Side-chain edits in a minibinder against a bacterial VapC toxin

The binder covers a largely helical surface of a bacterial VapC family toxin, from a type II toxin-antitoxin system, and reaches onto neighbouring loops. This surface combines a hydrophobic patch of isoleucine and tryptophan with several charged side chains. All structures and changes in binding described here are computed predictions, with no laboratory measurement behind them.

Target sequence: MCSPDAYLSAVTLGEIQAGIELTREQDPGKAEEIEAWLELVAGAYNVLPMDAATFRAWARLMHRKSDTLYEDAMIAATAKVHGLTVATRKVSDFNAIGLEVFNPFAPA

Starting binder, 70 residues: QRSGRVLSGPVLSPDPRSLIDVLDPEVRRAIEEALRRRVAVSFDLDGARYFVVPTRSGDDFFVLRRPLPQ

Co-folded model of the target and the binder:
């Protein structure tokens, strides 16, 4: 297996950080542990920011879609611009945006 | 999906091609607990430490996997 083929959206890092903040309210030590590990894991991935081309792709995907899909569409736009496959359990949400995805939580 | 390159989703591991068996009862239990409690849950399984981190909305989660030394 080759780690150079692994990509991570900056949006995903933000979503994980939000969950870390929820955890910090209840268990600061666990939040610190997870945060330290997240920094190491993120360093193993090619982290992809959203640039102008990606935001334009996002707007195209979001056309007449519910704003509950904002983050998913940002991830979809990132994948589309870079020719990547998204790993998610939210298959129907990404199909609604027009992206084929891989569900690592389901048997084929 | 031309190259088989993956934008990582709900599962993060230093080996990004590793599949986590979410059918495992311990993983499923941790997911349910994290979502219910709105707080991260951790456990060790098969030489790795897992963190299940709920999203702000509480209806989704991320799994982080740390291989343990030894």
């Amino acid at each position: 297996m080759c780690s150079p083929d692994a990509y991570l959206s900056a949006v995903t890092l933000g979503e994980i950080q939000a969950g870390i903040e929820l955890t910090r309210e209840q268990d600061p030590g666990k939040a610190e542990e997870i945060e330290a590990w997240l920094e190491l894991v993120a360093g193993a991935y090619n982290v992809l920011p959203m640039d102008a081309a990606t935001f334009r792709a996002w707007a195209r995907l979001m056309h007449r879609k519910s704003d509950t899909l904002y983050e998913d569409a940002m991830i979809a736009a990132t994948a589309k611009v870079h020719g990547l496959t998204v790993a998610t359990r939210k298959v129907s949400d990404f199909n609604a945006i027009g992206l084929e995805v891989f569900n690592p939580f389901a048997p084929a | 999906q031309r190259s088989g390159r993956v934008l990582s989703g709900p599962v993060l591991s230093p080996d990004p091609r590793s599949l986590i068996d979410v059918l495992d009862p311990e993983v499923r239990r941790a997911i349910e607990e994290a979502l219910r409690r709105r707080v991260a849950v951790s456990f060790d399984l098969d030489g790795a430490r897992y963190f299940v981190v709920p999203t702000r909305s509480g209806d989704d989660f991320f799994v982080l996997r740390r291989p343990l030394p030894q």

At the start, the binder's strands lay Phe51, Val53, Phe62 and Leu64 over the patch formed by target Ile16, Ile34 and Trp37. Binder Arg49 forms a salt bridge with target Glu33, and binder Asp60 pairs with target Arg89 and Lys90. Every edit is made in the binder, and each mutant is compared with its parent, the best design up to that point.

The first mutant combines arginine 5 to asparagine with proline 10 to isoleucine and scores below the parent. Arg5 has no stable contact, whereas Asn5 meets target Trp37 and makes a backbone hydrogen bond to target Tyr45. Position 10 trades target Thr88 for Ile75 and Phe94. The new contacts bring no net benefit, and the cost cannot be assigned to either edit alone.

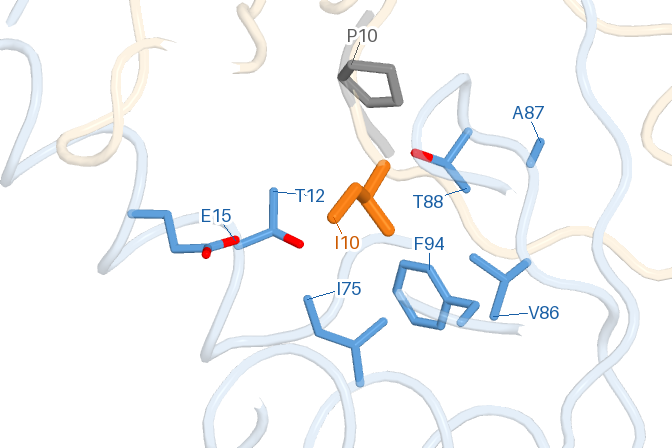
Proline 10 to isoleucine, with the old side chain in gray, the new one in orange and target residues, including Ile75, Thr88 and Phe94, in blue. Only one of the repeated predictions is pictured each time, with dashes for its possible hydrogen bonds; the discussion ignores those that don't recur across predictions.

Proline 10 to alanine, on its own, is predicted to be harmful. Packing against target Thr88 gives way to a backbone hydrogen bond with target Thr12. Since both mutants lacking this proline fall behind, its ring may help by restricting the shape of the loop.

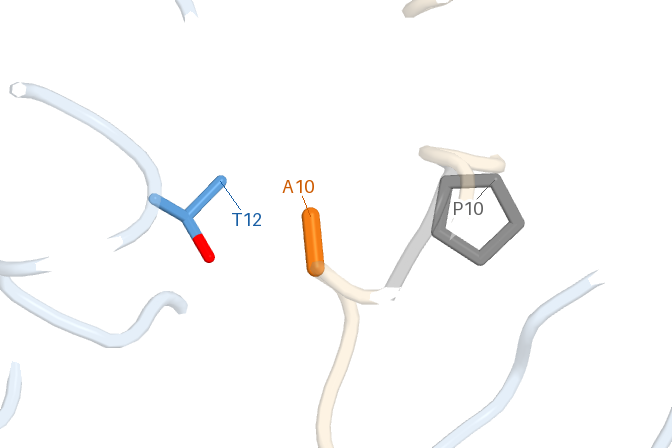
Proline 10 to alanine beside target Thr12, with the parent overlaid on the new pose.

Valine 39 to alanine is predicted to be harmless, scoring about level with the parent, and is not kept. Valine touches target Thr23 and Gln26, while alanine retains only Gln26. The branched side chain appears dispensable, although new contacts from binder Val6 to target Leu8 and Tyr45 could mask a loss.

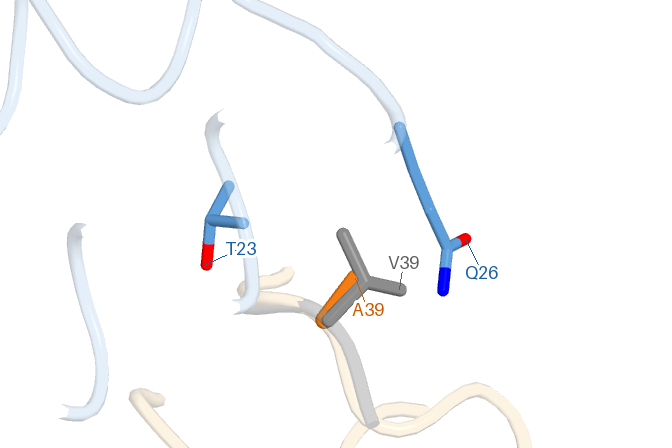
Valine 39 to alanine with target Thr23 and Gln26.

Isoleucine 20 to arginine is predicted to boost binding, and this mutant becomes the parent. The isoleucine only grazes target Pro104 and the arginine has no stable partner, so local contacts do not explain the gain. It may be indirect: binder Ser8 gains a hydrogen bond to the backbone of target Tyr7, and binder Pro10 settles against target Ala87 and Pro104.

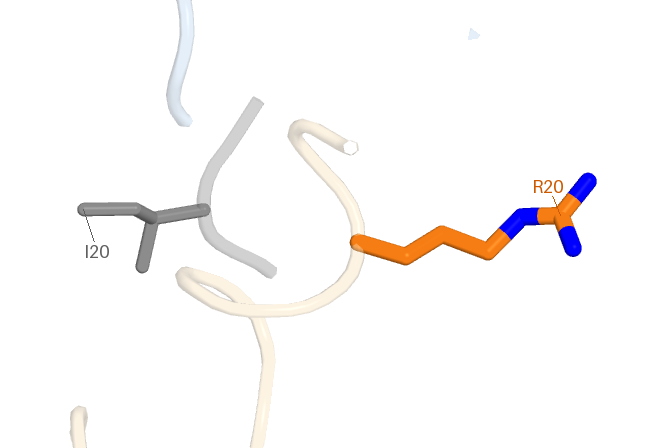
Isoleucine 20 to arginine, with the parent overlaid on the new pose and no target residue near enough to draw.

With arginine 38 to aspartate, the mutant scores far below the parent. Either residue merely brushes target Leu22 and Gln26, yet the binder shifts, and its Arg5 loses the contacts it makes in this parent with target Tyr7, Leu84 and Thr85. The charge reversal may disturb the binder's own conformation or its placement.

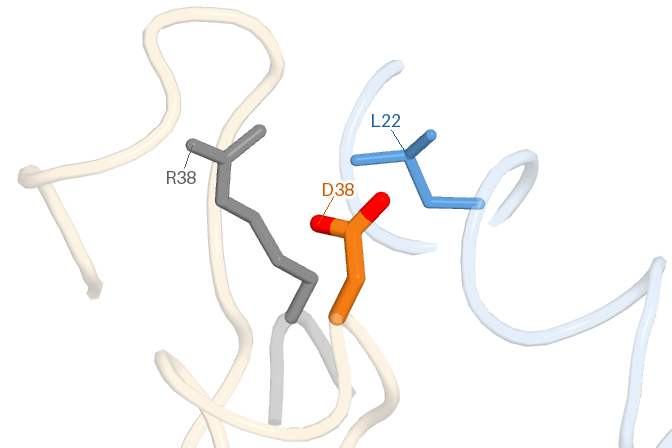
Arginine 38 to aspartate near target Leu22.

Together, arginine 5 to leucine, valine 6 to alanine and serine 42 to alanine are predicted to diminish binding. Arg5 hydrogen-bonds to the backbone of target His82 and Thr85, whereas Leu5 lies against target Val41 and Tyr45 in a shifted pose. Positions 6 and 42 lose their marginal contacts, and binder Leu7 leaves target Tyr7, Ser9 and Thr78. The effects of the three edits cannot be separated.

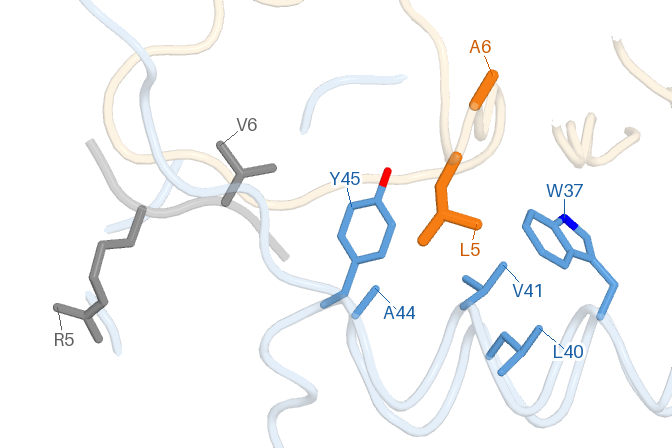
Arginine 5 to leucine and valine 6 to alanine near target Trp37, Val41 and Tyr45, with the parent overlaid on the new pose.

Changing phenylalanine 51 to aspartate is predicted to be harmful. The aromatic ring spans target Glu33, Ile34 and Trp37, but aspartate reaches only Ile34, and the binder moves. A short carboxylate probably suits this site poorly because it covers less hydrophobic surface and brings negative charge near the target's glutamate.

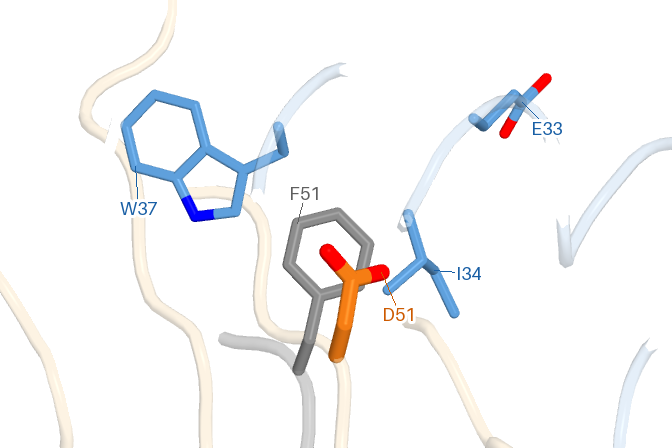
Phenylalanine 51 to aspartate with target Glu33, Ile34 and Trp37.

Serine 8 to phenylalanine scores far below the parent. Serine hydrogen-bonds to the backbone of target Tyr7 through both its main chain and its hydroxyl, and rests against target Tyr45. Phenylalanine meets target Phe105 instead, while binder Pro10 loses target Ala87 and Pro104. The aromatic contact seems a poor exchange for the way a small polar residue seats the loop.

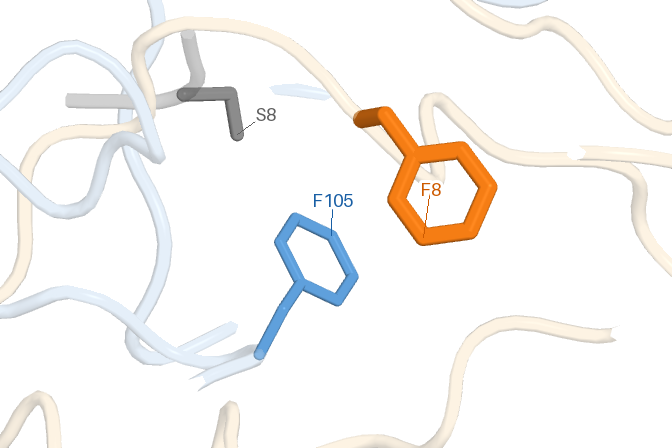
Serine 8 to phenylalanine beside target Phe105, with the parent overlaid on the new pose.

The pairing of leucine 19 to glutamate with leucine 64 to tyrosine is predicted to be very harmful. In the parent, Leu19 contacts target Phe102 and Pro104, and Leu64 sits among target Ile16, Trp37 and Leu38. The mutant cannot be placed reliably on the target, so its contacts are unknown. Charge at the first hydrophobic site, extra bulk at the second, or both could be responsible.

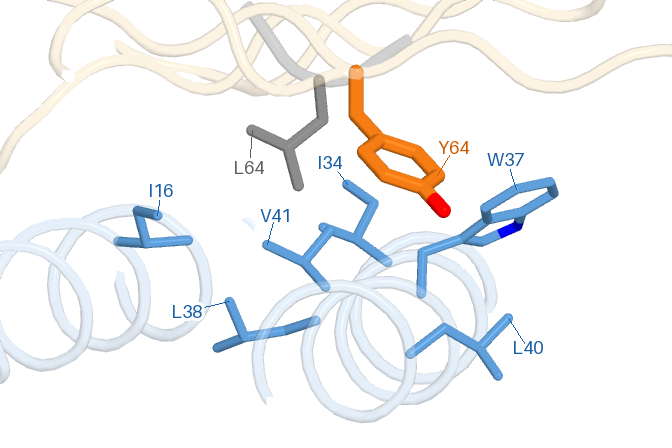
Leucine 64 to tyrosine among target residues including Ile16, Trp37 and Leu38.

Proline 14 to arginine scores above the parent and is carried forward. Proline lies against target Trp37, whereas arginine hydrogen-bonds to target Tyr7 and contacts target Leu84. The pose changes: binder Arg5 vacates that site, binder Val6 reaches target Leu8 and Tyr45, and binder Pro10 meets target Ile75. The gain may come from this realignment of the whole segment as much as from the new side chain.

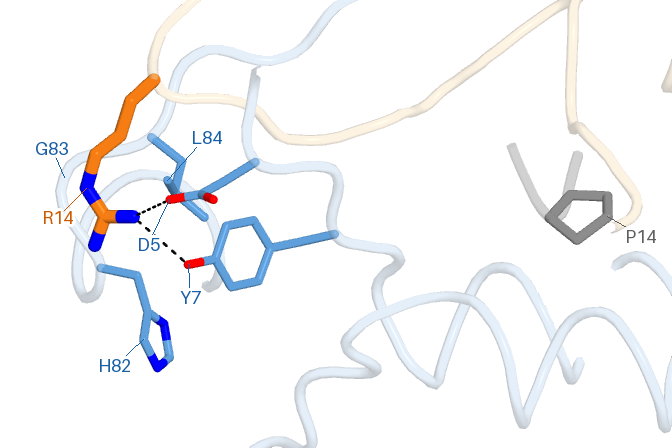
Proline 14 to arginine near target Asp5, Tyr7, His82 and Leu84, with the parent overlaid on the new pose.

Leucine 23 to phenylalanine is predicted to diminish binding. Both side chains rest against target Phe105, so the ring adds no new partner. The contacts do not explain the decline, though the more flexible leucine may fit better.

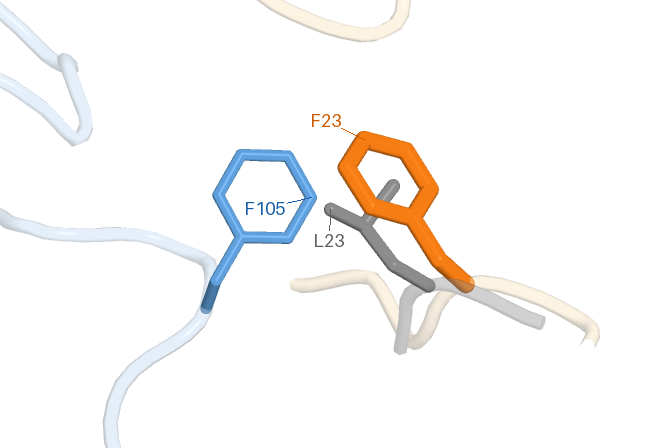
Leucine 23 to phenylalanine beside target Phe105.

Lengthening aspartate 60 to glutamate gives a mutant that scores below the parent. Aspartate forms salt bridges with target Arg89 and Lys90, despite lying near target Asp93. Glutamate keeps only the Lys90 bridge and approaches target Glu15 and Asp72 as well as Asp93. The extra methylene probably carries the charge into more repulsive surroundings.

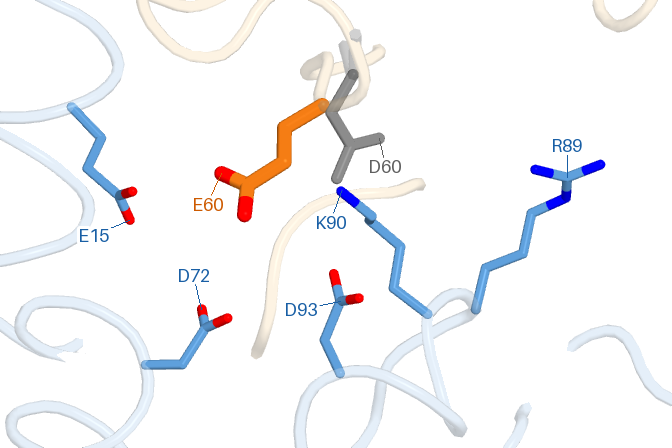
Aspartate 60 to glutamate with target Glu15, Asp72, Arg89, Lys90 and Asp93.

For aspartate 15 to valine, the prediction is greatly diminished binding. Neither residue holds a stable target contact, but the binder shifts. Its Val11 and Leu12 lose their backbone hydrogen bonds to target Ala87 and Tyr7, respectively, and its Pro10 leaves target Ile75. Aspartate often stabilizes turns and may here support the shape that allows this backbone pairing.

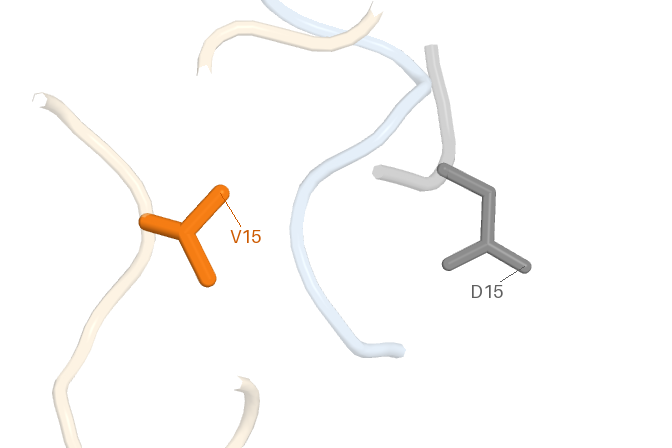
Aspartate 15 to valine, with the parent overlaid on the new pose and no target residue within drawing range.

The combination of valine 6 to leucine, valine 22 to alanine and valine 39 to alanine is predicted to be helpful, and all three edits are kept. Position 6 moves from target Leu8 to Trp37 while retaining its backbone bond to target Tyr45. Ala22 gives up a faint contact with target Phe105, which binder Leu7 and Ser8 now touch, and Ala39 again keeps only target Gln26. Binder Phe51 and Arg66 lose contact with target Trp37. The edit at 39 is neutral in an earlier parent, which hints that the other two matter more, but neither is isolated.

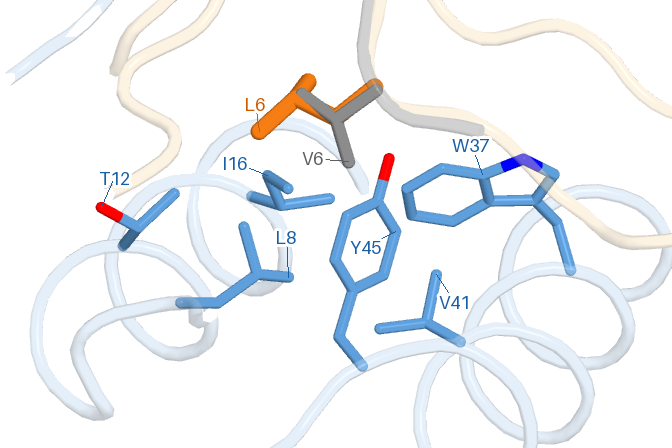
Valine 6 to leucine among target residues including Leu8, Ile16, Trp37 and Tyr45.

A mutant carrying arginine 17 to glutamate and aspartate 21 to valine scores above the parent and replaces it. Glu17 lies against target Phe102, which the arginine hardly reaches, and Val21 preserves the backbone hydrogen bond to target Pro104. Elsewhere, binder Leu6 adds target Ile16 and binder Arg66 regains target Trp37. Closer packing may account for the gain, with the share of each edit unknown.

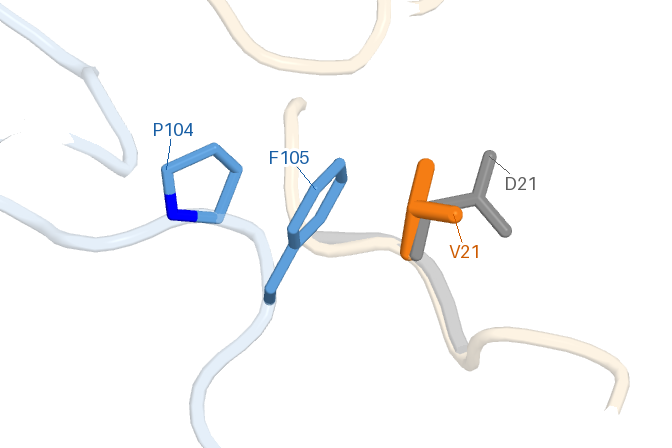
Aspartate 21 to valine with target Pro104 and Phe105.

Glycine 9 to tyrosine is predicted to be strongly harmful. Glycine skims target Ala87 and Thr88, while tyrosine lies against target Pro104 and Phe105. Meanwhile binder Ser8 loses its backbone bond to target Arg89, and binder Leu6 and Val11 lose target Ile16 and Leu8, respectively. The loop probably needs glycine's small size or backbone freedom to seat these neighbours.

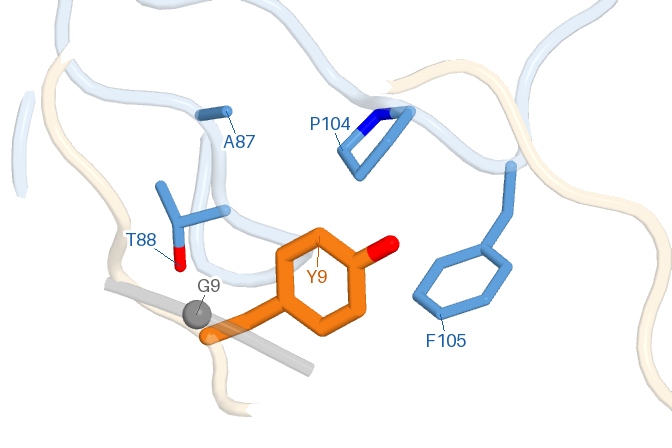
Glycine 9 to tyrosine with target Ala87, Thr88, Pro104 and Phe105.

The best design overall carries valine 6 to leucine, proline 14 to arginine, arginine 17 to glutamate, isoleucine 20 to arginine, aspartate 21 to valine, valine 22 to alanine and valine 39 to alanine. It scores far above the starting binder, and its interface is predicted with confidence.

Final binder: QRSGRLLSGPVLSRDPESLRVALDPEVRRAIEEALRRRAAVSFDLDGARYFVVPTRSGDDFFVLRRPLPQ

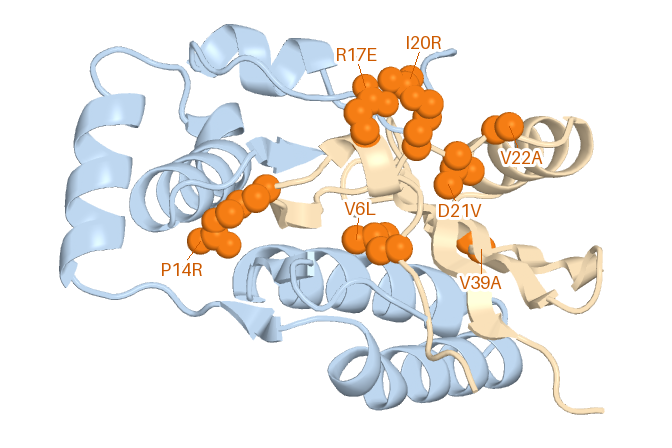
The final complex, with the target in pale blue, the binder in pale orange and side chains that differ from the start as orange spheres.

Against this target, the predictions favor hydrophobic cover for the helical patch, with binder Phe51 and Val53 on target Ile34, binder Phe62 and Leu6 on target Ile16, and binder Leu6 and Leu64 on target Trp37. At the edges, binder Arg49 pairs with target Glu33, and a short acid at binder position 60 pairs with target Arg89. They also favor a short binder strand, Val11 to Ser13, whose backbone bonds to target Tyr7, Thr85 and Ala87, followed by Arg14, which in the final model forms a salt bridge with target Asp5. The target's terminal loop, from Phe102 to Ala108, is met by packing from binder Pro16, Glu17 and Leu23 and by hydrogen bonds from binder Arg20 and the backbone of Val21.

Within the binder's loops, the predictions favor keeping the small Ser8 and Gly9 and the rigid Pro10, along with Asp15 and Arg38, which matter despite little direct contact. They argue against aromatic residues at binder positions 8, 9 and 23, aspartate at 38 or 51, and a longer acid at 60. More generally, they disfavor new side-chain packing that comes at the expense of backbone hydrogen bonds to the target.